Design review of a nanobody against a YCII-related domain-containing protein

The binder covered a short stretch of strand and its neighboring loops on a YCII-related domain-containing protein from Gammaproteobacteria. This surface offered exposed backbone and a mixture of acidic and basic side chains.

Target sequence: MAEFAPSIDKLSEKVFLVLAYDDDSNRSVRESHLDEHLEFIEMNYQRYLTCGPLRLPEERKIIGSFFMVCAENEEVLNEFLKQDPYFKNELYEKIRILNATPAAGSWMGGVIWNNAEEIRPNAS

Starting nanobody: EVQLLESGGGLVQPGGSLRLSCAASGRTSIIQGMGWFRQAPGKGREFVATIYWKDGATYYGDSVKGRFTISRDNSKNTAYLQMNSLRAEDTAVYYCAATDGYLRHVDKQELYDYWGQGTQVTVSS

This is the structural model for those sequences.
Amino acid sequence: MAEFAPSIDKLSEKVFLVLAYDDDSNRSVRESHLDEHLEFIEMNYQRYLTCGPLRLPEERKIIGSFFMVCAENEEVLNEFLKQDPYFKNELYEKIRILNATPAAGSWMGGVIWNNAEEIRPNAS
Amino acid sequence: EVQLLESGGGLVQPGGSLRLSCAASGRTSIIQGMGWFRQAPGKGREFVATIYWKDGATYYGDSVKGRFTISRDNSKNTAYLQMNSLRAEDTAVYYCAATDGYLRHVDKQELYDYWGQGTQVTVSS
Repeated sequence: MAEFAPSIDKLSEKVFLVLAYDDDSNRSVRESHLDEHLEFIEMNYQRYLTCGPLRLPEERKIIGSFFMVCAENEEVLNEFLKQDPYFKNELYEKIRILNATPAAGSWMGGVIWNNAEEIRPNAS
Repeated sequence: EVQLLESGGGLVQPGGSLRLSCAASGRTSIIQGMGWFRQAPGKGREFVATIYWKDGATYYGDSVKGRFTISRDNSKNTAYLQMNSLRAEDTAVYYCAATDGYLRHVDKQELYDYWGQGTQVTVSS
């Protein structure tokens, strides 16, 4: 039993962490396409666990965006991302894509394990 | 960290062929793509070719398209550059490069994270 947090189900879909870094020569896209981008996020919010802008610590300048996206595979992910006005208008020059396992969080409402043995190395 | 080691350079006659290899070691699991740039004496680095690891997509500079072929062996963390129909203007130091992401512009050297020390290719009669 999770003594300090509710136990919740692991998500059944694959989750991708997408780190997208702005092309400085195209940074104006971030302002000029903001409304369209926000509308795209709002219309598709159920595909995201979370997303938002990235900054270096203690700096106001946005250097990129992060997206945690539910998708069956990378092909589906890429087809979805390319519809975002920020991707369409070439805001980003470098994109890192990783699979992630959301395992715990206050916004998730708890942890995906019932007890520590479910997560320990050498536990099946 | 990722380390890249080029091999296969040398002296060759015009019209000849060479095959370069770039072996990656260290934290190789983060590599998404590998490629080559080259630098002739007195010039800047020129994009030659890049291959992405997962889908095998390939990209070539205009000056080498049709003559050079990039390939990969994921089990050995190695990329290969087959250089055919070599010309004097192909003489350069060839540098292997790697990226941990997908690049909008594969020909921008600034977007590559890891670099080898280079191997000399000389095309001379």

All structures and changes in binding were predicted by computation, and none was confirmed by measurement. Numbering runs sequentially along each chain rather than following an antibody scheme.

The starting design leaned on CDR3. Binder Y102 and R104 formed backbone-to-backbone hydrogen bonds with target I95 and E93, respectively. Salt bridges linked binder D100 to target K94 and R96, binder D113 to target K94, binder R104 to target E90, and binder K108 to target E93. From CDR2, K54 reached target E74. In each round, a script mutated the best binder so far, called the incumbent.

Round 1. Y102→L, L103→T, R104→V and L111→I were predicted to strongly disfavor complex formation. The variant had no reliable placement on the target. Valine could not keep the arginine's salt bridge to target E90, and threonine offered less nonpolar surface to target K94. Either may have mattered, and the starting design remained the incumbent.

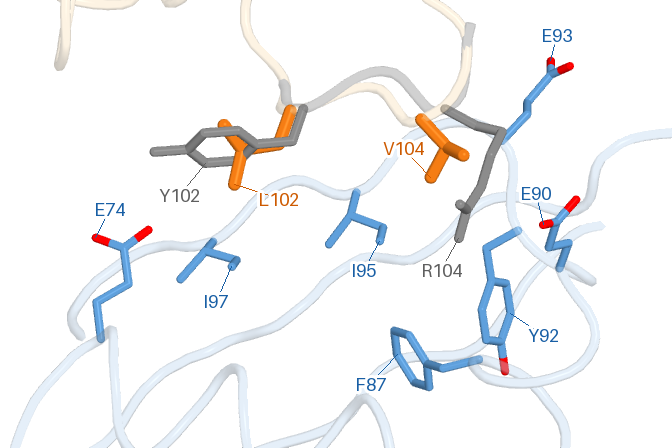
Binder Y102→L and R104→V near target E90, E93 and I95, with old side chains gray, new ones orange and target residues blue. These views use one predicted model apiece and draw its polar contacts as dashes; the discussion ignores those that don't recur across predictions.

Round 2. With K54→L, T99→M, D100→N and R104→L in place, the binder was expected to bind far worse. Its new contacts could not be modelled with confidence. T99 had only grazed the target, but the other mutations removed the charges paired with target E74, E90, K94 and R96, a plausible reason for the decline.

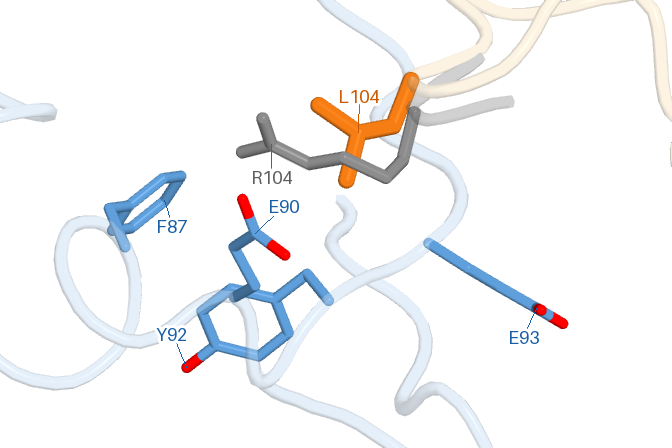
Binder R104→L beside target F87, E90, Y92 and E93.

Round 3. The D100→W and Y102→R variant showed greatly reduced predicted binding. No dependable complex emerged. Tryptophan put a bulky, neutral ring where aspartate had paired with target K94 and R96, while arginine added positive charge nearby. Both probably suited this basic patch poorly.

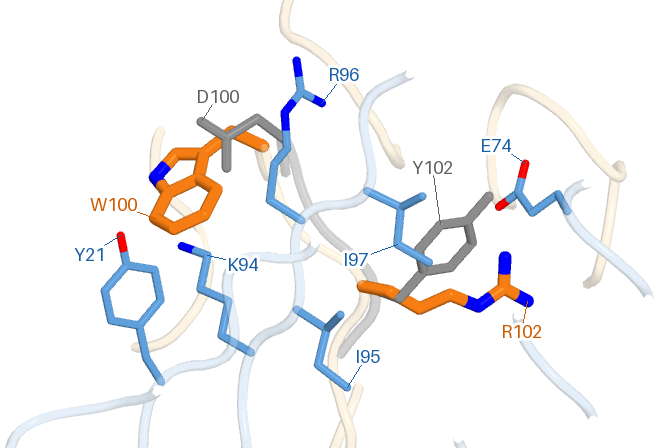
Binder D100→W and Y102→R near target K94, I95 and R96.

Round 4. With G101→K, Y102→A, R104→Y and L111→F, the binder ranked far below the incumbent in predicted binding. Its position was uncertain. Tyrosine lacked the charge that had engaged target E90, and the new lysine may have been repelled by target K94 and R96, which glycine had just brushed.

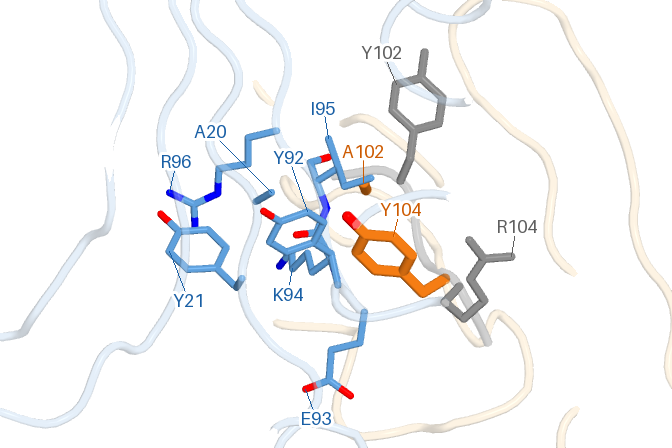
Binder R104→Y and Y102→A, overlaid on the earlier pose, near target Y92, E93 and I95.

Round 5. G101→A and Y102→W were predicted to favor complex formation, and the variant became the incumbent. Alanine settled against target K94 and R96. Tryptophan kept the backbone hydrogen bond to target I95 and also packed against that residue. Elsewhere, binder K108 gained a salt bridge to target D23 and binder D113 gained one to target R96, while binder D100 lost its bridge to target K94. Fuller nonpolar contact along the strand plausibly helped, though neither mutation was tested alone.

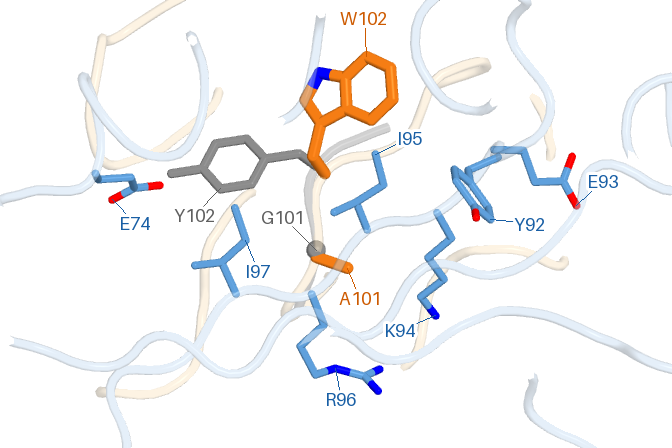
Binder Y102→W and G101→A beside target K94, I95 and R96.

Round 6. With D100→E, A101→T, W102→F and H105→R in place, binding was expected to be far worse. The model could not confidently seat this variant. Glutamate kept the charge but lengthened the reach toward target R96, branched threonine may have crowded alanine's niche, and phenylalanine offered target I95 a smaller ring. Binder H105 had made only glancing contact with target D23.

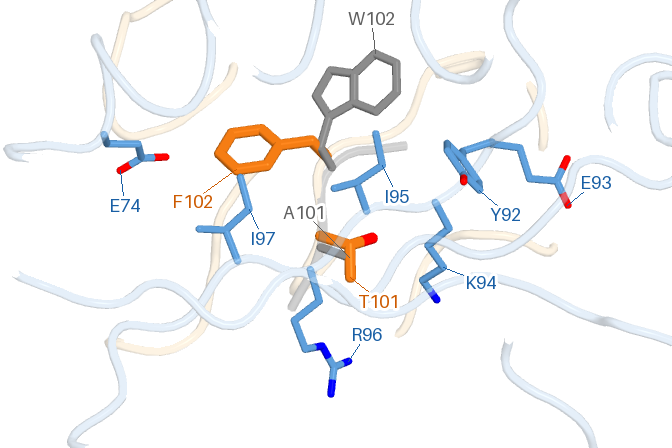
Binder W102→F and A101→T near target K94, I95 and R96.

Round 7. The Y52→D, L103→I, R104→K and H105→Y variant showed improved predicted binding and replaced the incumbent. Lysine traded arginine's salt bridge with target E90 for one with target D23, and hydrogen-bonded to the target backbone at E90 instead of Y92. Tyrosine hydrogen-bonded to target D23 and lay against both D23 and E93. Binder W102 also gained packing against target E93, while binder K108 lost its bridge to target D23. Isoleucine preserved the contact with target K94, and binder position 52 made no steady contact before or after. Closer engagement of the acidic loop was a reasonable explanation, but the gain belonged to all four mutations together.

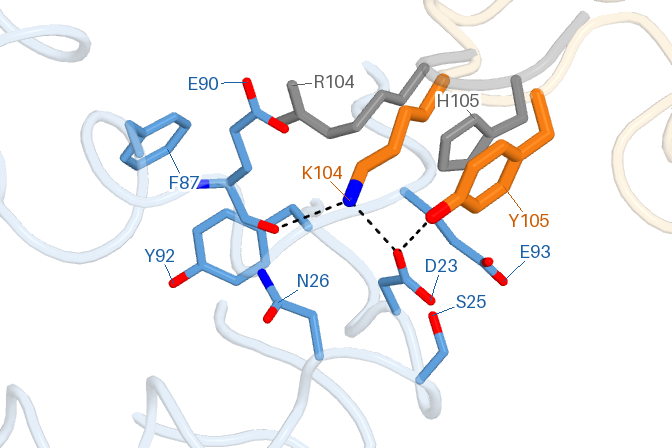
Binder R104→K and H105→Y among target D23, E90, Y92 and E93.

Round 8. With W102→Y and K104→R, the binder ranked below the incumbent in predicted binding. Both mutations restored starting residues, and the backbone pairing survived. Tyrosine still rested against target I95 but no longer against target E93. Arginine returned to its salt bridge with target E90 and gave up target D23. The comparison suggested that the broader ring, the lysine's bridge, or both fitted this site better.

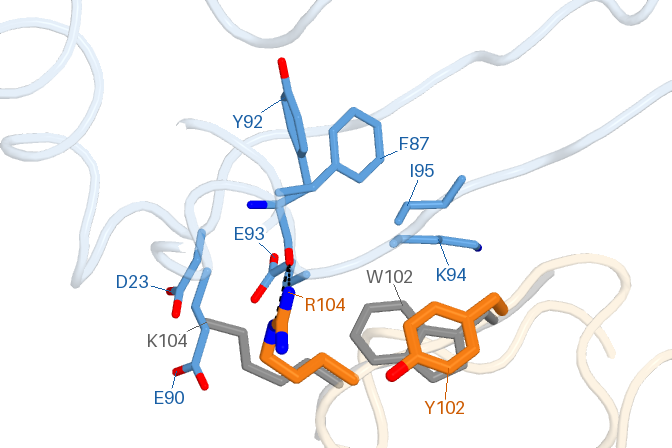
Binder K104→R and W102→Y near target D23, E90, E93 and I95.

Round 9. A101→G, I103→T, Y105→F and L111→I were computed to weigh heavily against complex formation. No trustworthy arrangement was found. Glycine and threonine reduced the nonpolar surface available to target K94, and phenylalanine lacked the hydroxyl that presumably bonded to target D23. These small losses may have added up.

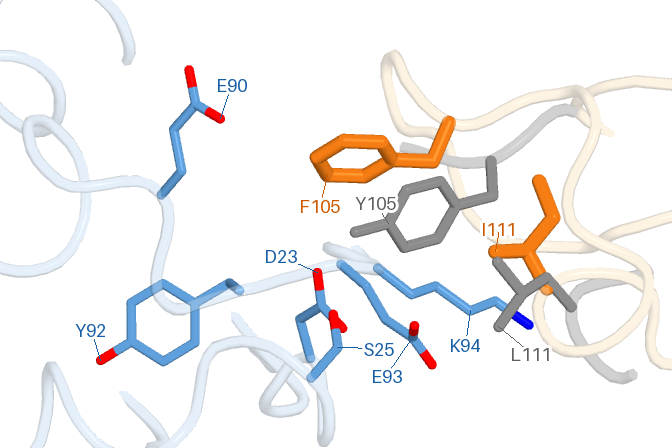
Binder Y105→F and L111→I beside target D23, E93 and K94.

Round 10. With D100→Y, I103→M, Y105→L and L111→S in place, the binder was expected to hold the target far less well. Its contacts were unresolved. Tyrosine could not replace the salt bridge to target R96, leucine had no polar group for target D23, and serine offered little packing against target E93. Any of these could have contributed.

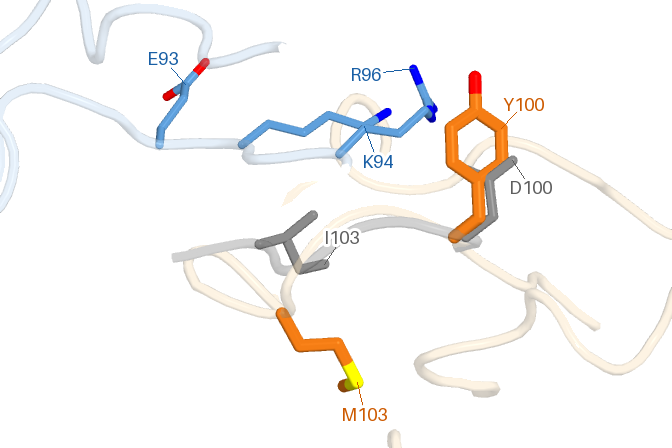
Binder D100→Y and I103→M, overlaid on the earlier pose, near target E93, K94 and R96.

Round 11. The I103→S, K104→R, L111→I and D113→L variant showed sharply reduced binding in the prediction. It could not be placed reliably. Binder D113 had bridged target K94 and R96, so losing that charge, along with isoleucine's packing against target K94, probably undermined the hold on the basic patch.

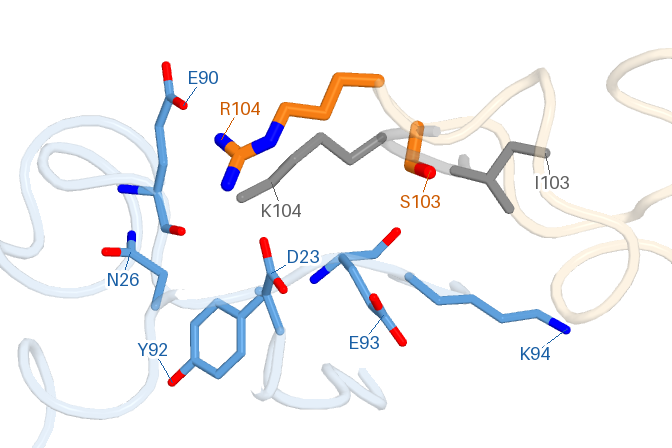
Binder K104→R and I103→S, overlaid on the earlier pose, near target D23, E90, E93 and K94.

Round 12. With D100→Y, Y105→D, K108→P and D113→E, predicted binding fell far below the incumbent's. The geometry was again uncertain. The mutations removed charged partners of target R96 and E93 and put an acid where tyrosine had touched target D23 and E93, probably inviting repulsion. The effect of the conservative D113→E could not be separated from the rest.

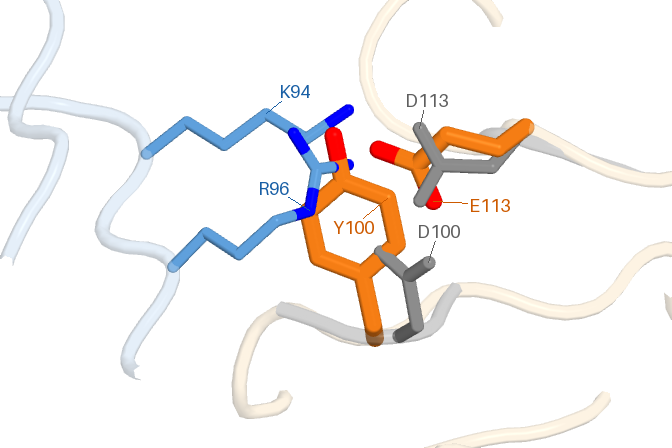
Binder D100→Y and D113→E, overlaid on the earlier pose, beside target K94 and R96.

Round 13. T99→A, W102→Y, K104→R and K108→R were predicted to strongly disfavor complex formation. As in round 8, binder position 102 lost its packing against target E93 and position 104 its bridge to target D23. This time binder R104 formed no salt bridge with target E90 either. Binder R108 bridged both target D23 and E93, while A99 lost a faint contact with target K94. Acquiring another partner for target D23 evidently did not compensate, although the contacts did not fully explain so large a drop.

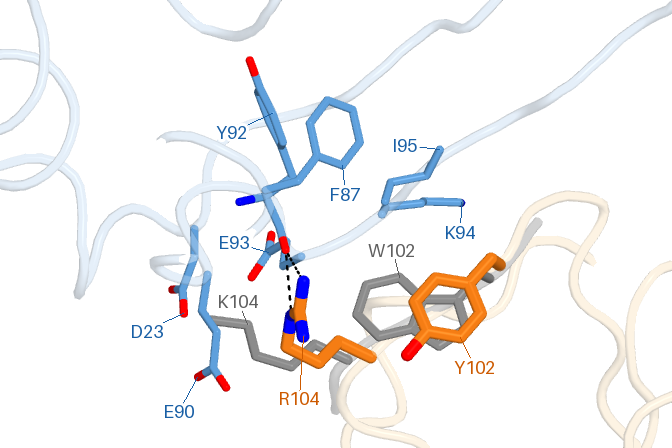
Binder K104→R and W102→Y among target D23, E90, Y92, E93 and I95.

Round 14. With K54→R, A101→G, I103→R and D113→Y in place, the binder was expected to bind much worse. No convincing complex was modelled. Target K94 and R96 lost an acidic partner and the alanine methyl group, while a positive charge replaced the isoleucine beside target K94. That combination likely mismatched the basic patch.

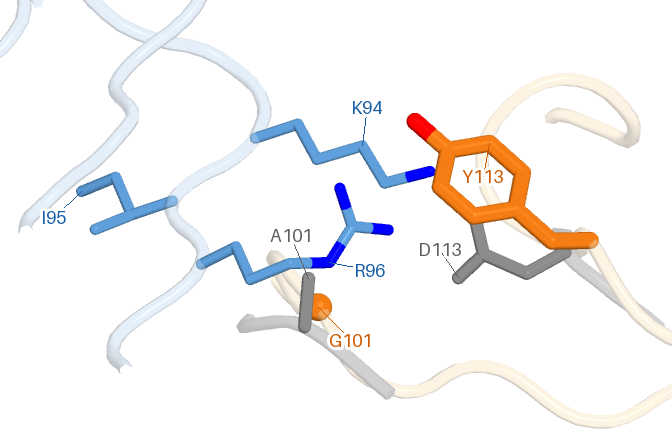
Binder D113→Y and A101→G, overlaid on the earlier pose, near target K94, I95 and R96.

Round 15. The I30→G, I31→L, Q32→L and Q109→P variant showed improved predicted binding and became the incumbent. None of these positions, three in CDR1 and one in CDR3, steadily touched the target before or after, so the contacts did not explain the gain. Proline restricts the backbone and glycine frees it, making an indirect effect on loop shape possible.

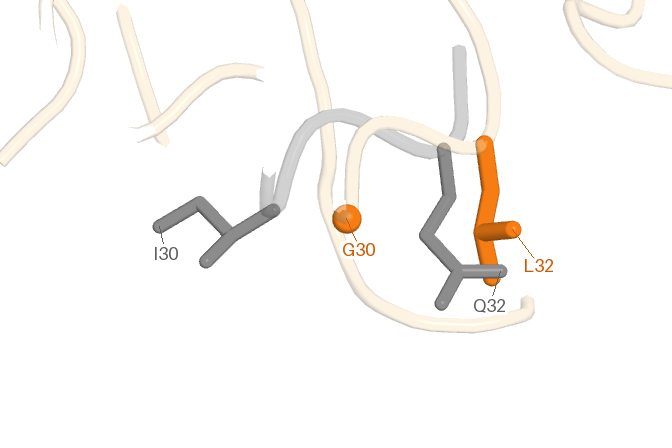
Binder Q32→L and I30→G, with no target residue close enough to be drawn.

The round 15 design was the best overall, with a confidently modelled interface and predicted binding far better than at the start. It carried G101→A and Y102→W from round 5; Y52→D, L103→I, R104→K and H105→Y from round 7; and I30→G, I31→L, Q32→L and Q109→P from round 15.

Final nanobody: EVQLLESGGGLVQPGGSLRLSCAASGRTSGLLGMGWFRQAPGKGREFVATIDWKDGATYYGDSVKGRFTISRDNSKNTAYLQMNSLRAEDTAVYYCAATDAWIKYVDKPELYDYWGQGTQVTVSS

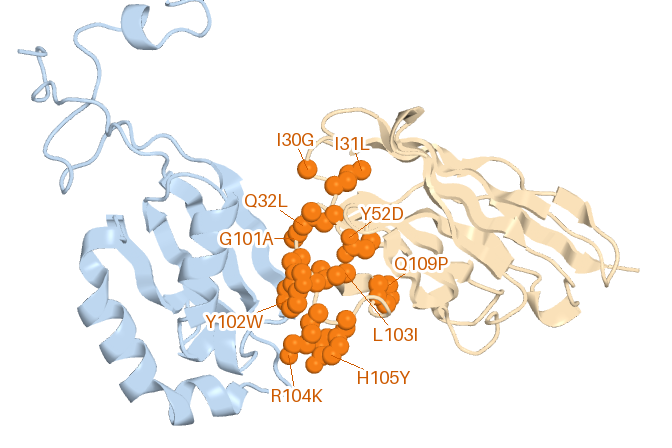
The whole final complex, with the target pale blue, the binder pale orange and side chains that differ from the start as orange spheres.

The predictions favored a CDR3 that paired its backbone with target I95 and E93 through binder positions 102 and 104. For the basic patch of target K94 and R96, they favored binder aspartates at 100 and 113, a small alanine at 101 and an aliphatic side chain at 103. Toward target D23, E90 and E93, they favored lysine at binder position 104, a hydrogen-bonding tyrosine at 105 and leucine at 111, with a broad tryptophan at 102 spanning target E93 and I95.

The changes to avoid, by the same predictions, were replacing either aspartate, adding positive charge beside the basic patch, thinning the nonpolar packing, and reverting binder W102 and K104 together. Every round combined mutations, so these preferences were better supported as sets than as rules for single positions.